Target, the immunity MXAN-0049 protein domain-containing protein from Hahella: MKYFLFNTLGDTSNDDYCFTSDTPEGGIDSWGLIAGYRIADEYPNGIEKTILRLEEEYPGLVLASYIGNADRMLAFRKDVAKVIVDTNQSETEVIPFTLLDHKGKIRSEDYVFINPVGAIDCVNWKESVCTRDNEGNIETYEKLVFSKEKLEQRPHLFRIKFDTSLYLFSEALANTLLSKGYTNLIFKDIEVA

Starting minibinder: MSEKEIEMVVRFIVKEVLKKLKRSGSKSLEEVFNEVFYRVARNFNPKDKRIIKERVIDALKQQ

The two are predicted to dock like this:
């Protein structure tokens, strides 16, 4: 099955789309959203209200299917998130948040974060050019190559072990989302060996 | 990376560093910058990472 790396910044060639340069506040922060932990275990009594503020300096006027961000979060409109969760037959959590405009007024309640739980070991270390920390996490890379063998029989959406802020989407899921006319979704080719 | 992508990342890092400095009276600017920069920029290619780092440092000096 072919996979793509999701660009969490979104479609930056389109200046009409709203973006955020902020991190979530309140109930959960970006660290809690990108680590791959099961959030239900970390918040057994639920998550308090979480907000996310849209960018002030480069505002687009269009709320797209995905909200581009530098925090590596998967912030999708609820209908898009439902398609992703229903397609991805591995554990994926949905965390609601309130989207605010740059002045702090509610812009939308129709977005959620999604959290694909866990991470999958899929890097081809022999072919990759990177440095790793003492725990094996990727510190930097010039070239990230994925293993063909390690990508066999994997979910439609998952986090990469050793950098859980990176997401692979199957070609089937990516095509489904694009065929529905969803916007601001950029899927980048990966190198597989 | 496109210039627009670089701008988005630089702006995020600057804002996040400044927020964390206000919340933490005990961490230095260097400590906060390294934490945020590592988290956000570690997987960019070396050329883009250098550009982002230089622009963030320049922006923080004007604070």
């Amino acid at each position: 099955m072919k996979y793509f790396l999701f660009n969490t910044l979104g479609d930056t060639s389109n200046d009409d789309y709203c973006f955020t340069s902020d991190t979530p506040e309140g109930g959960i922060d970006s660290w809690g959203l990108i680590a791959g932990y099961r959030i239900a275990d970390e918040y057994p009594n639920g998550i308090e209200k979480t907000i996310l503020r849209l960018e002030e300096e480069y505002p687009g006027l269009v709320l797209a299917s995905y909200i581009g961000n530098a925090d590596r979060m998967l912030a999708f409109r609820k209908d898009v998130a439902k398609v992703i969760v229903d397609t991805n037959q591995s554990e994926t959590e949905v965390i609601p948040f309130t989207l605010l405009d740059h002045k702090g007024k509610i812009r939308s309640e129709d977005y959620v974060f999604i959290n694909p739980v866990g991470a999958i070991d899929c890097v081809n270390w022999k072919e990759s050019v990177c440095t790793r920390d003492n725990e094996g996490n990727i510190e930097t890379y010039e070239k990230l190559v994925f293993s063909k063998e390690k990508l066999e029989q994997r979910p439609h959406l998952f986090r990469i072990k050793f950098d859980t802020s990176l997401y692979l989407f199957s070609e089937a899921l990516a095509n489904t989302l694009l065929s529905k006319g969803y916007t601001n979704l950029i899927f980048k080719d990966i190198e597989v060996a | 990376m496109s210039e627009k992508e670089i701008e988005m990342v630089v702006r995020f890092i600057v804002k996040e560093v400044l927020k964390k400095l206000k919340r933490s009276g005990s961490k230095s600017l260097e400590e906060v910058f390294n934490e945020v920069f590592y988290r956000v920029a570690r997987n960019f290619n070396p050329k883009d990472k250098r550009i982002i780092k230089e622009r963030v440092i320049d922006a923080l000096k004007q604070q």

All structures and binding outcomes here were computed, and none was checked by experiment.

## Variant 1: R11V

R11V, in the binder's first helix, was predicted to impair binding. Arginine had formed a salt bridge with target E55 and lain against E57, whereas valine only grazed these residues and Y58. This acidic patch probably suited a long, positive side chain. The starting design remained the reference.

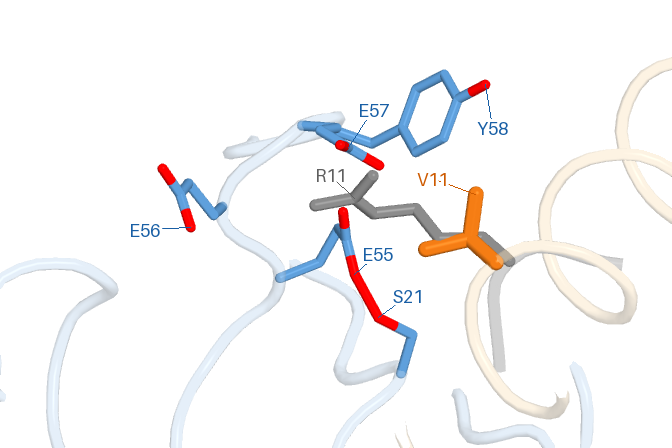
R11V near target E55, E57 and Y58, with the old side chain gray, the new one orange and target residues blue. Only one of the repeated predictions is pictured each time, with dashes for its possible hydrogen bonds; the text follows the consensus of the predictions, so the two can differ.

## Variant 2: N43S

With N43S, in the loop after helix 2, the design was expected to be a stronger binder. Asparagine had hydrogen-bonded to target R72 and Y141. Serine stayed against Y141 but bonded to D163, while its backbone paired with that of E139. The smaller side chain may have let the loop settle against this target strand. This variant became the reference.

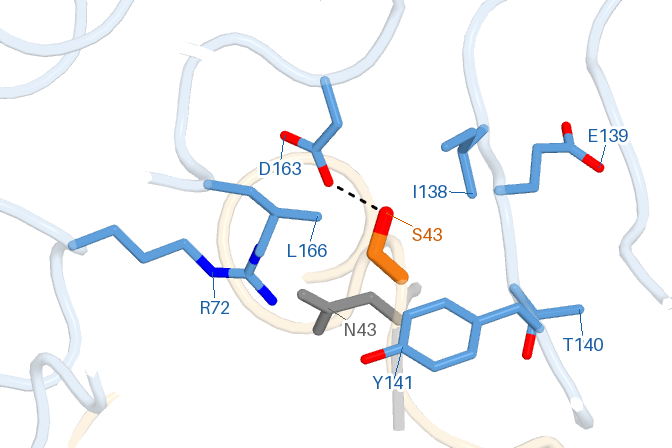
N43S among target R72, E139, Y141 and D163.

## Variant 3: S43T

S43T made binding far less likely, by the model. Threonine still touched target Y141, but exchanged serine's bonds with E139 and D163 for one with R72. Its extra methyl group apparently shifted the loop in this background, and serine was retained.

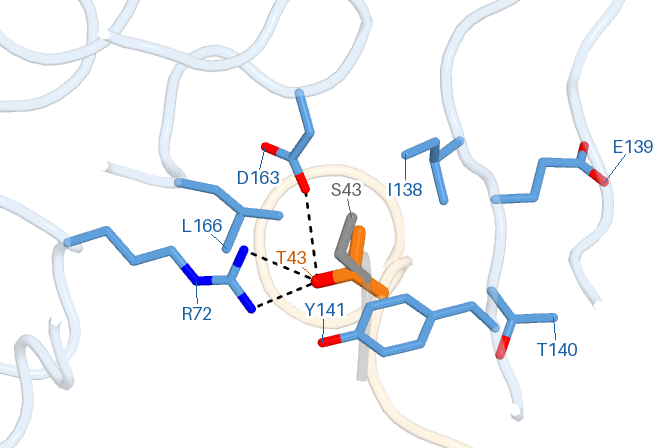
S43T with target R72, E139, Y141 and D163.

## Variant 4: S43Y

At the same loop position, S43Y was expected to reduce affinity sharply. Tyrosine lay against target R72, D163 and S165 and bonded to Y141 and D163, but the pairing with E139 vanished. Binder R42 and F44 also lost backbone hydrogen bonds, suggesting that the ring displaced the loop.

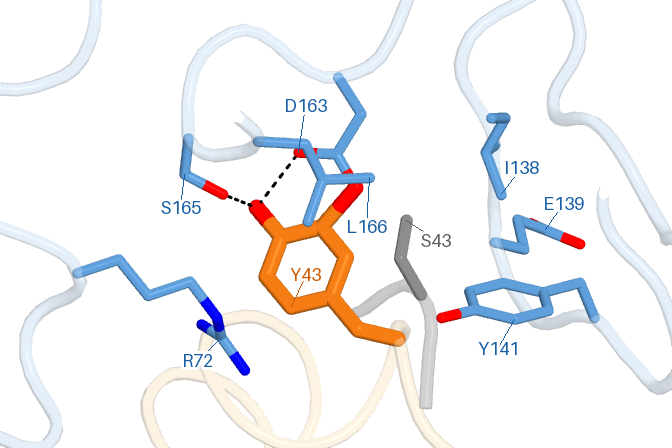
S43Y beside target R72, Y141, D163 and S165.

## Variant 5: K49G

K49G, in helix 3, left predicted binding about the same. Lysine's hydrogen bond to the backbone of target E139 disappeared, and glycine made no lasting contact. That bond seemed dispensable, although contacts also shifted along helix 1. The substitution was not kept.

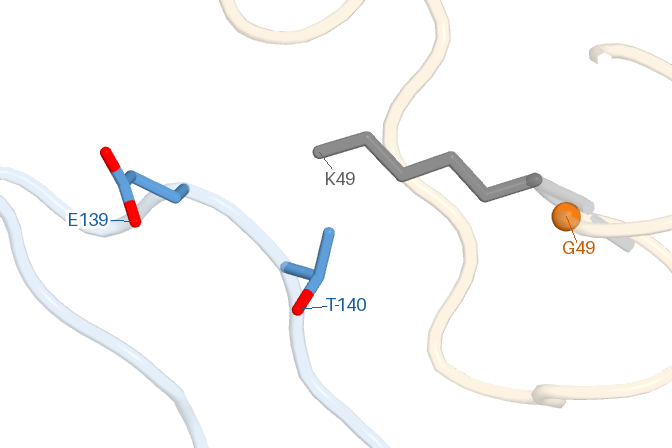
K49G near target E139 and T140.

## Variant 6: F44M

The loop substitution F44M was predicted to improve binding. Methionine preserved the backbone pairing with target Y141 but lost phenylalanine's bond to T140. Meanwhile, binder S43 gained contact with target I138, and binder K49 with T140. The benefit may have been indirect, with a flexible side chain letting its neighbors fit more closely. F44M joined N43S in the reference.

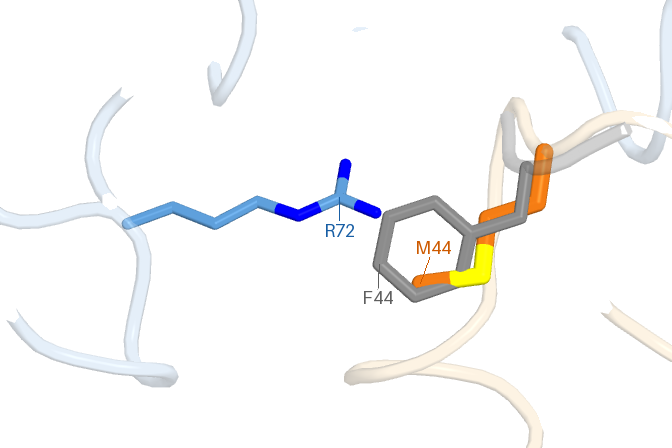
F44M with target R72.

## Variant 7: F12L

F12L, in helix 1, was expected to enhance affinity. Leucine kept phenylalanine's contacts with target S21, A70 and D71, giving up T23. Along the helix, binder S2, K4 and M8 gained contacts with target T12, F19 and L9, respectively, while some others lapsed. A smaller hydrophobic group plausibly seated the helix better, and F12L was carried forward.

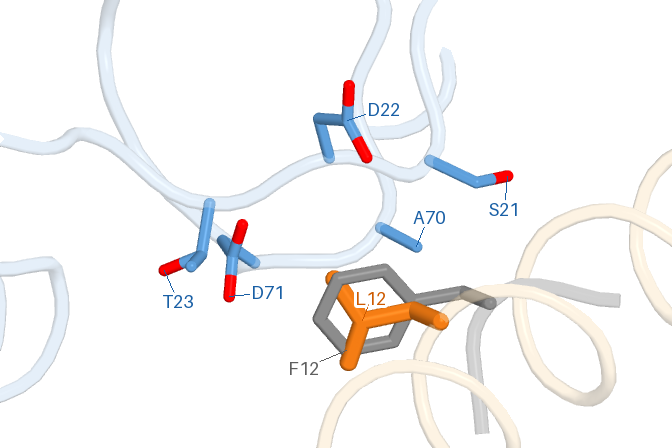
F12L among target S21, T23, A70 and D71.

## Variant 8: K4M

Predicted affinity hardly moved with K4M, early in helix 1. Methionine rested against target T12, F19 and Y58 as lysine had, without the salt bridge to D15. The long hydrocarbon portion thus seemed to matter more than the charge. The reference kept lysine.

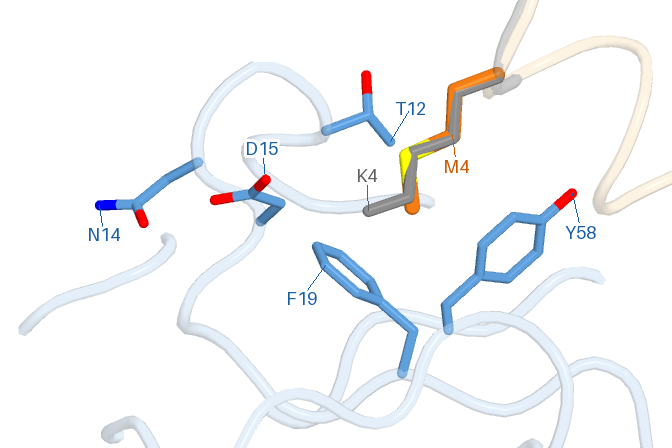
K4M with target T12, D15, F19 and Y58.

## Variant 9: S43Y

Tried on the updated reference, S43Y was expected to give a much weaker binder. Tyrosine touched target R72, I138 and D163 but lost serine's hydrogen bonds to I138, E139 and D163. Binder R42 again lost its backbone bond to R72, consistent with too little room for a ring.

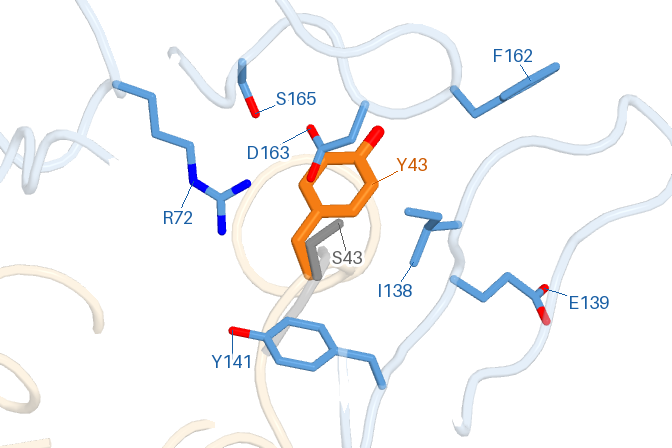
S43Y amid target R72, I138, E139 and D163.

## Variant 10: S2N

S2N, at the binder's N-terminal end, made no appreciable difference to predicted binding. Both residues hydrogen-bonded to target T12, so either small polar group appeared adequate. Serine stayed.

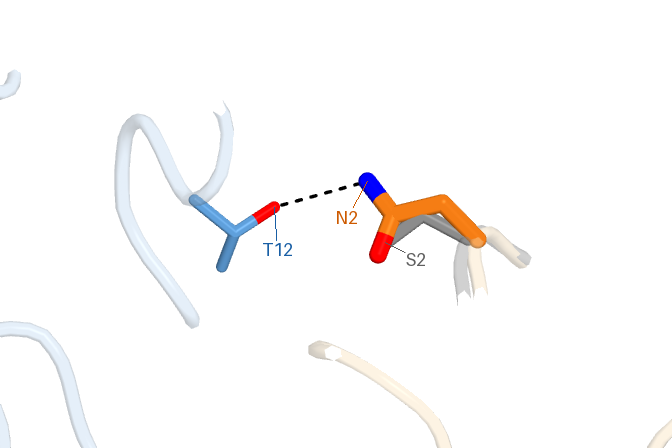
S2N next to target T12.

## Variant 11: R42K

With R42K, in the loop after helix 2, binding was about as likely as before, by the model. Lysine preserved the salt bridge to target D163 and the backbone bond to R72. It lost a hydrogen bond to S165 but also avoided arginine's close approach to the positive R72, and these effects may have offset each other. The reference was unchanged.

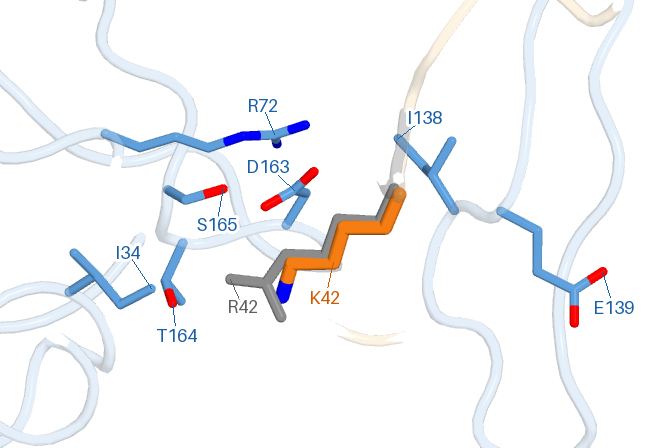
R42K near target R72, D163 and S165.

## Variant 12: S43N

S43N, which restored the original loop residue, was predicted to impair binding greatly. Asparagine kept bonds to target E139 and D163, but engaged R72 in place of I138. Next door, binder M44 exchanged its backbone pairing with Y141 for a bond to T140. The longer side chain probably altered how the whole loop sat.

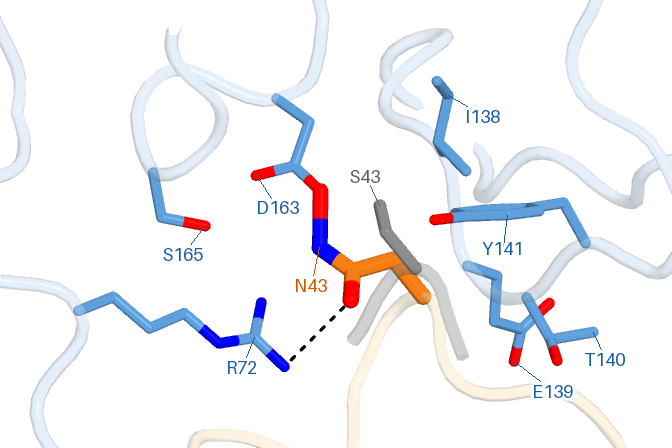
S43N with target R72, I138, E139 and D163.

## Variant 13: S43T

On the current reference, S43T left expected affinity essentially unchanged. This time threonine retained the bonds to target E139 and D163, touched I138, Y141 and L166, and stayed clear of R72. The reference had acquired F44M and F12L since variant 3, so tolerance of the methyl group seemed to depend on context, though neither substitution could be singled out. Serine was kept.

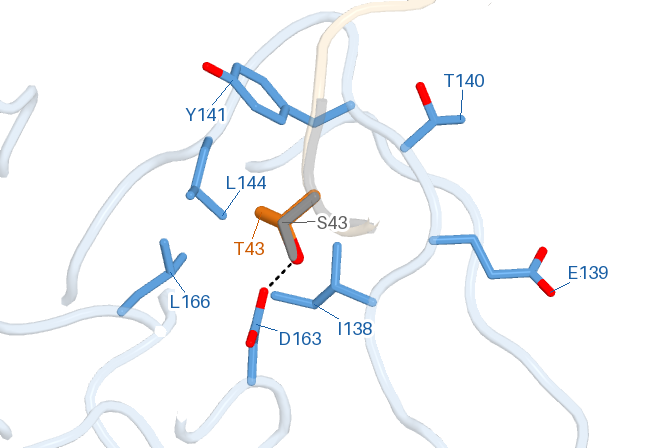
S43T among target I138, E139, Y141, D163 and L166.

## Variant 14: M8Q

M8Q, in helix 1, was expected to reduce affinity substantially. Methionine had nestled among target L9, F19, Y58 and N69. Of these, glutamine reached only F19, though a backbone bond with S21 persisted. A polar amide was probably a poor match for this largely hydrophobic patch.

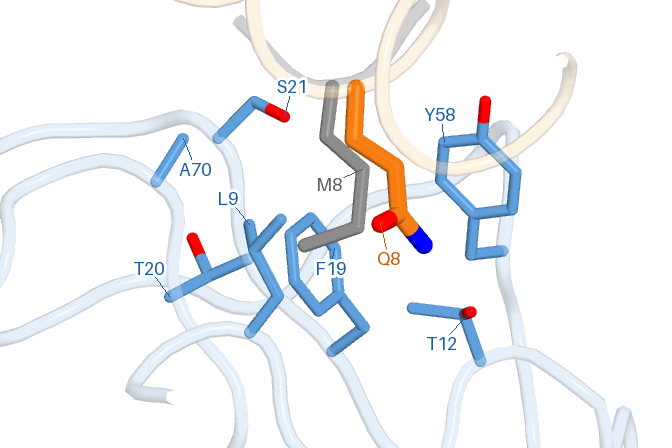
M8Q with target L9, F19, S21 and Y58.

## Variant 15: M8Y

The design carrying M8Y was expected to be a far weaker binder. Tyrosine touched target T12, F19 and Y58, but lost L9, N69 and the backbone bonds, while binder K4 lost contact with F19. Together with glutamine, this suggested a need for a side chain both nonpolar and flexible. Methionine remained.

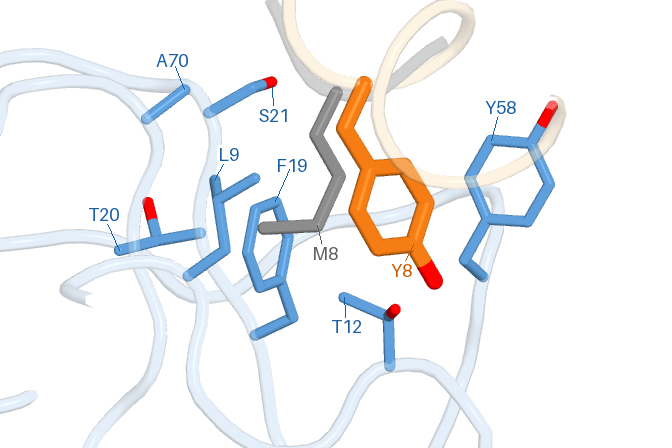
M8Y beside target L9, T12, F19 and Y58.

## Variant 16: R39S

R39S, in helix 2, was neutral for predicted binding. Serine touched target W31, as arginine had, so length and charge appeared unnecessary here. Binder Y38 and K49 lost hydrogen bonds without evident cost. The substitution was not adopted.

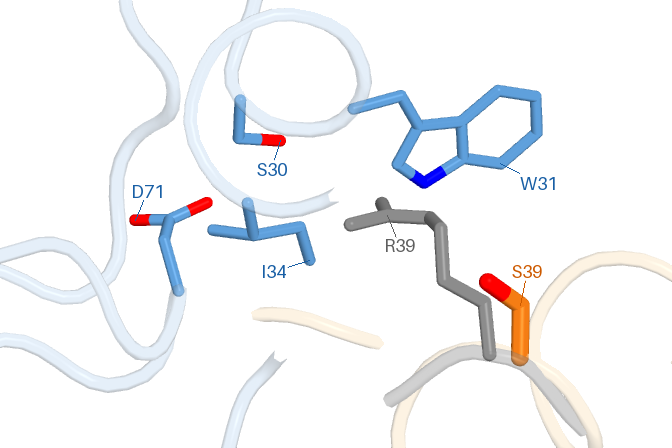
R39S near target W31.

## Variant 17: Y38F

Y38F, also in helix 2, neither improved nor impaired predicted binding noticeably. Removing the hydroxyl eliminated a hydrogen bond to target D133, and the ring only brushed D133 and E139. That bond presumably contributed little. The reference retained tyrosine.

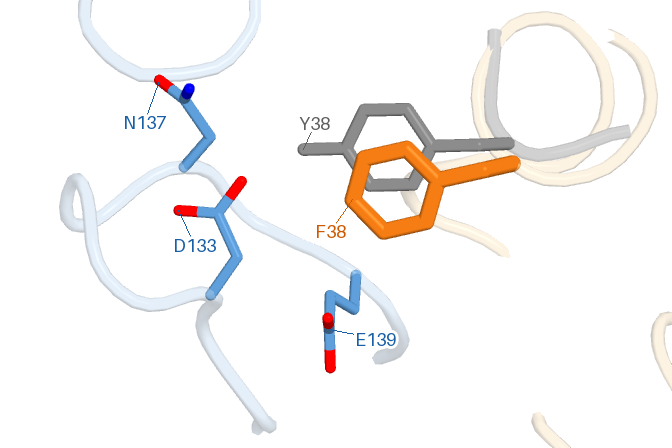
Y38F with target D133 and E139.

## Variant 18: E5Y

By the model, E5Y in helix 1 made binding much less likely. Tyrosine kept glutamate's contacts with target L9 and T12 and added F19, but lost the hydrogen bond to N7. Binder S2 and K4 both lost contact with T12, and K4 with F19, so the ring may have crowded the start of the helix. Glutamate was retained.

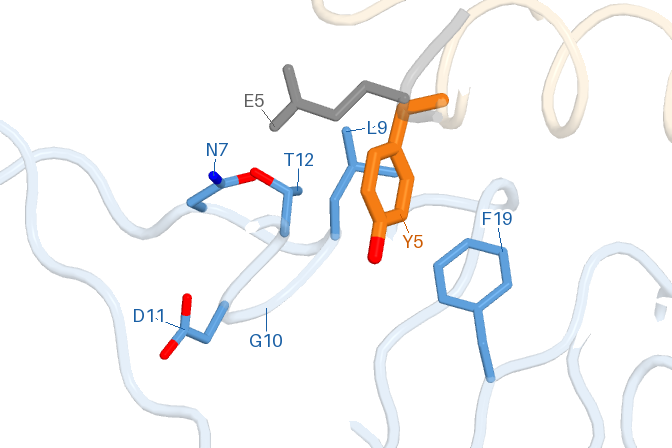
E5Y among target N7, L9, T12 and F19.

## The final design

The best design combined N43S, F44M and F12L. It was expected to be a far stronger binder than the starting design, and its interface was predicted with confidence.

Final sequence: MSEKEIEMVVRLIVKEVLKKLKRSGSKSLEEVFNEVFYRVARSMNPKDKRIIKERVIDALKQQ

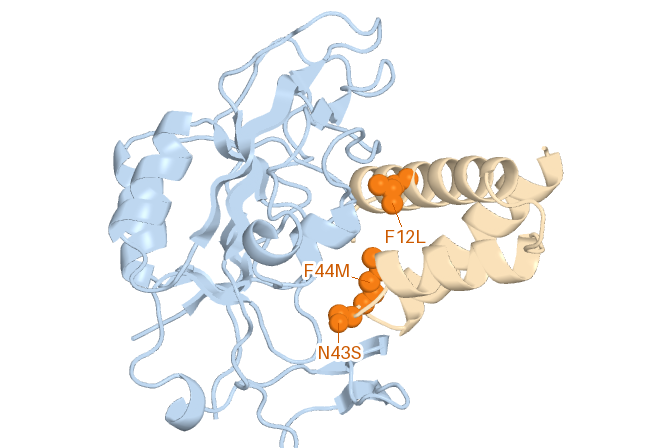
The whole final complex, with the target pale blue, the binder pale orange and side chains that differ from the start as orange spheres.

## What the predictions favored

Two regions of the binder carried the modelled interface. In helix 1, the predictions favored flexible, nonpolar M8 against target L9, F19 and Y58, and leucine over phenylalanine at position 12, against S21, A70 and D71. They also preferred positive R11 beside target E55 and E57, and E5 within hydrogen-bonding reach of N7.

In the loop after helix 2, they favored a small hydroxyl-bearing residue at position 43, most reliably serine, bonding to target D163 while the backbone paired with E139. Methionine was preferred to phenylalanine at 44, and either arginine or lysine served at 42. Binder positions 2, 4, 38, 39 and 49 tolerated the substitutions tried.

The choices to avoid, by the model, were tyrosine at 5, 8 or 43, glutamine at 8, valine at 11 and asparagine at 43. Every disfavored residue at 43 contacted target R72, suggesting that this side chain was better directed toward I138 and D163.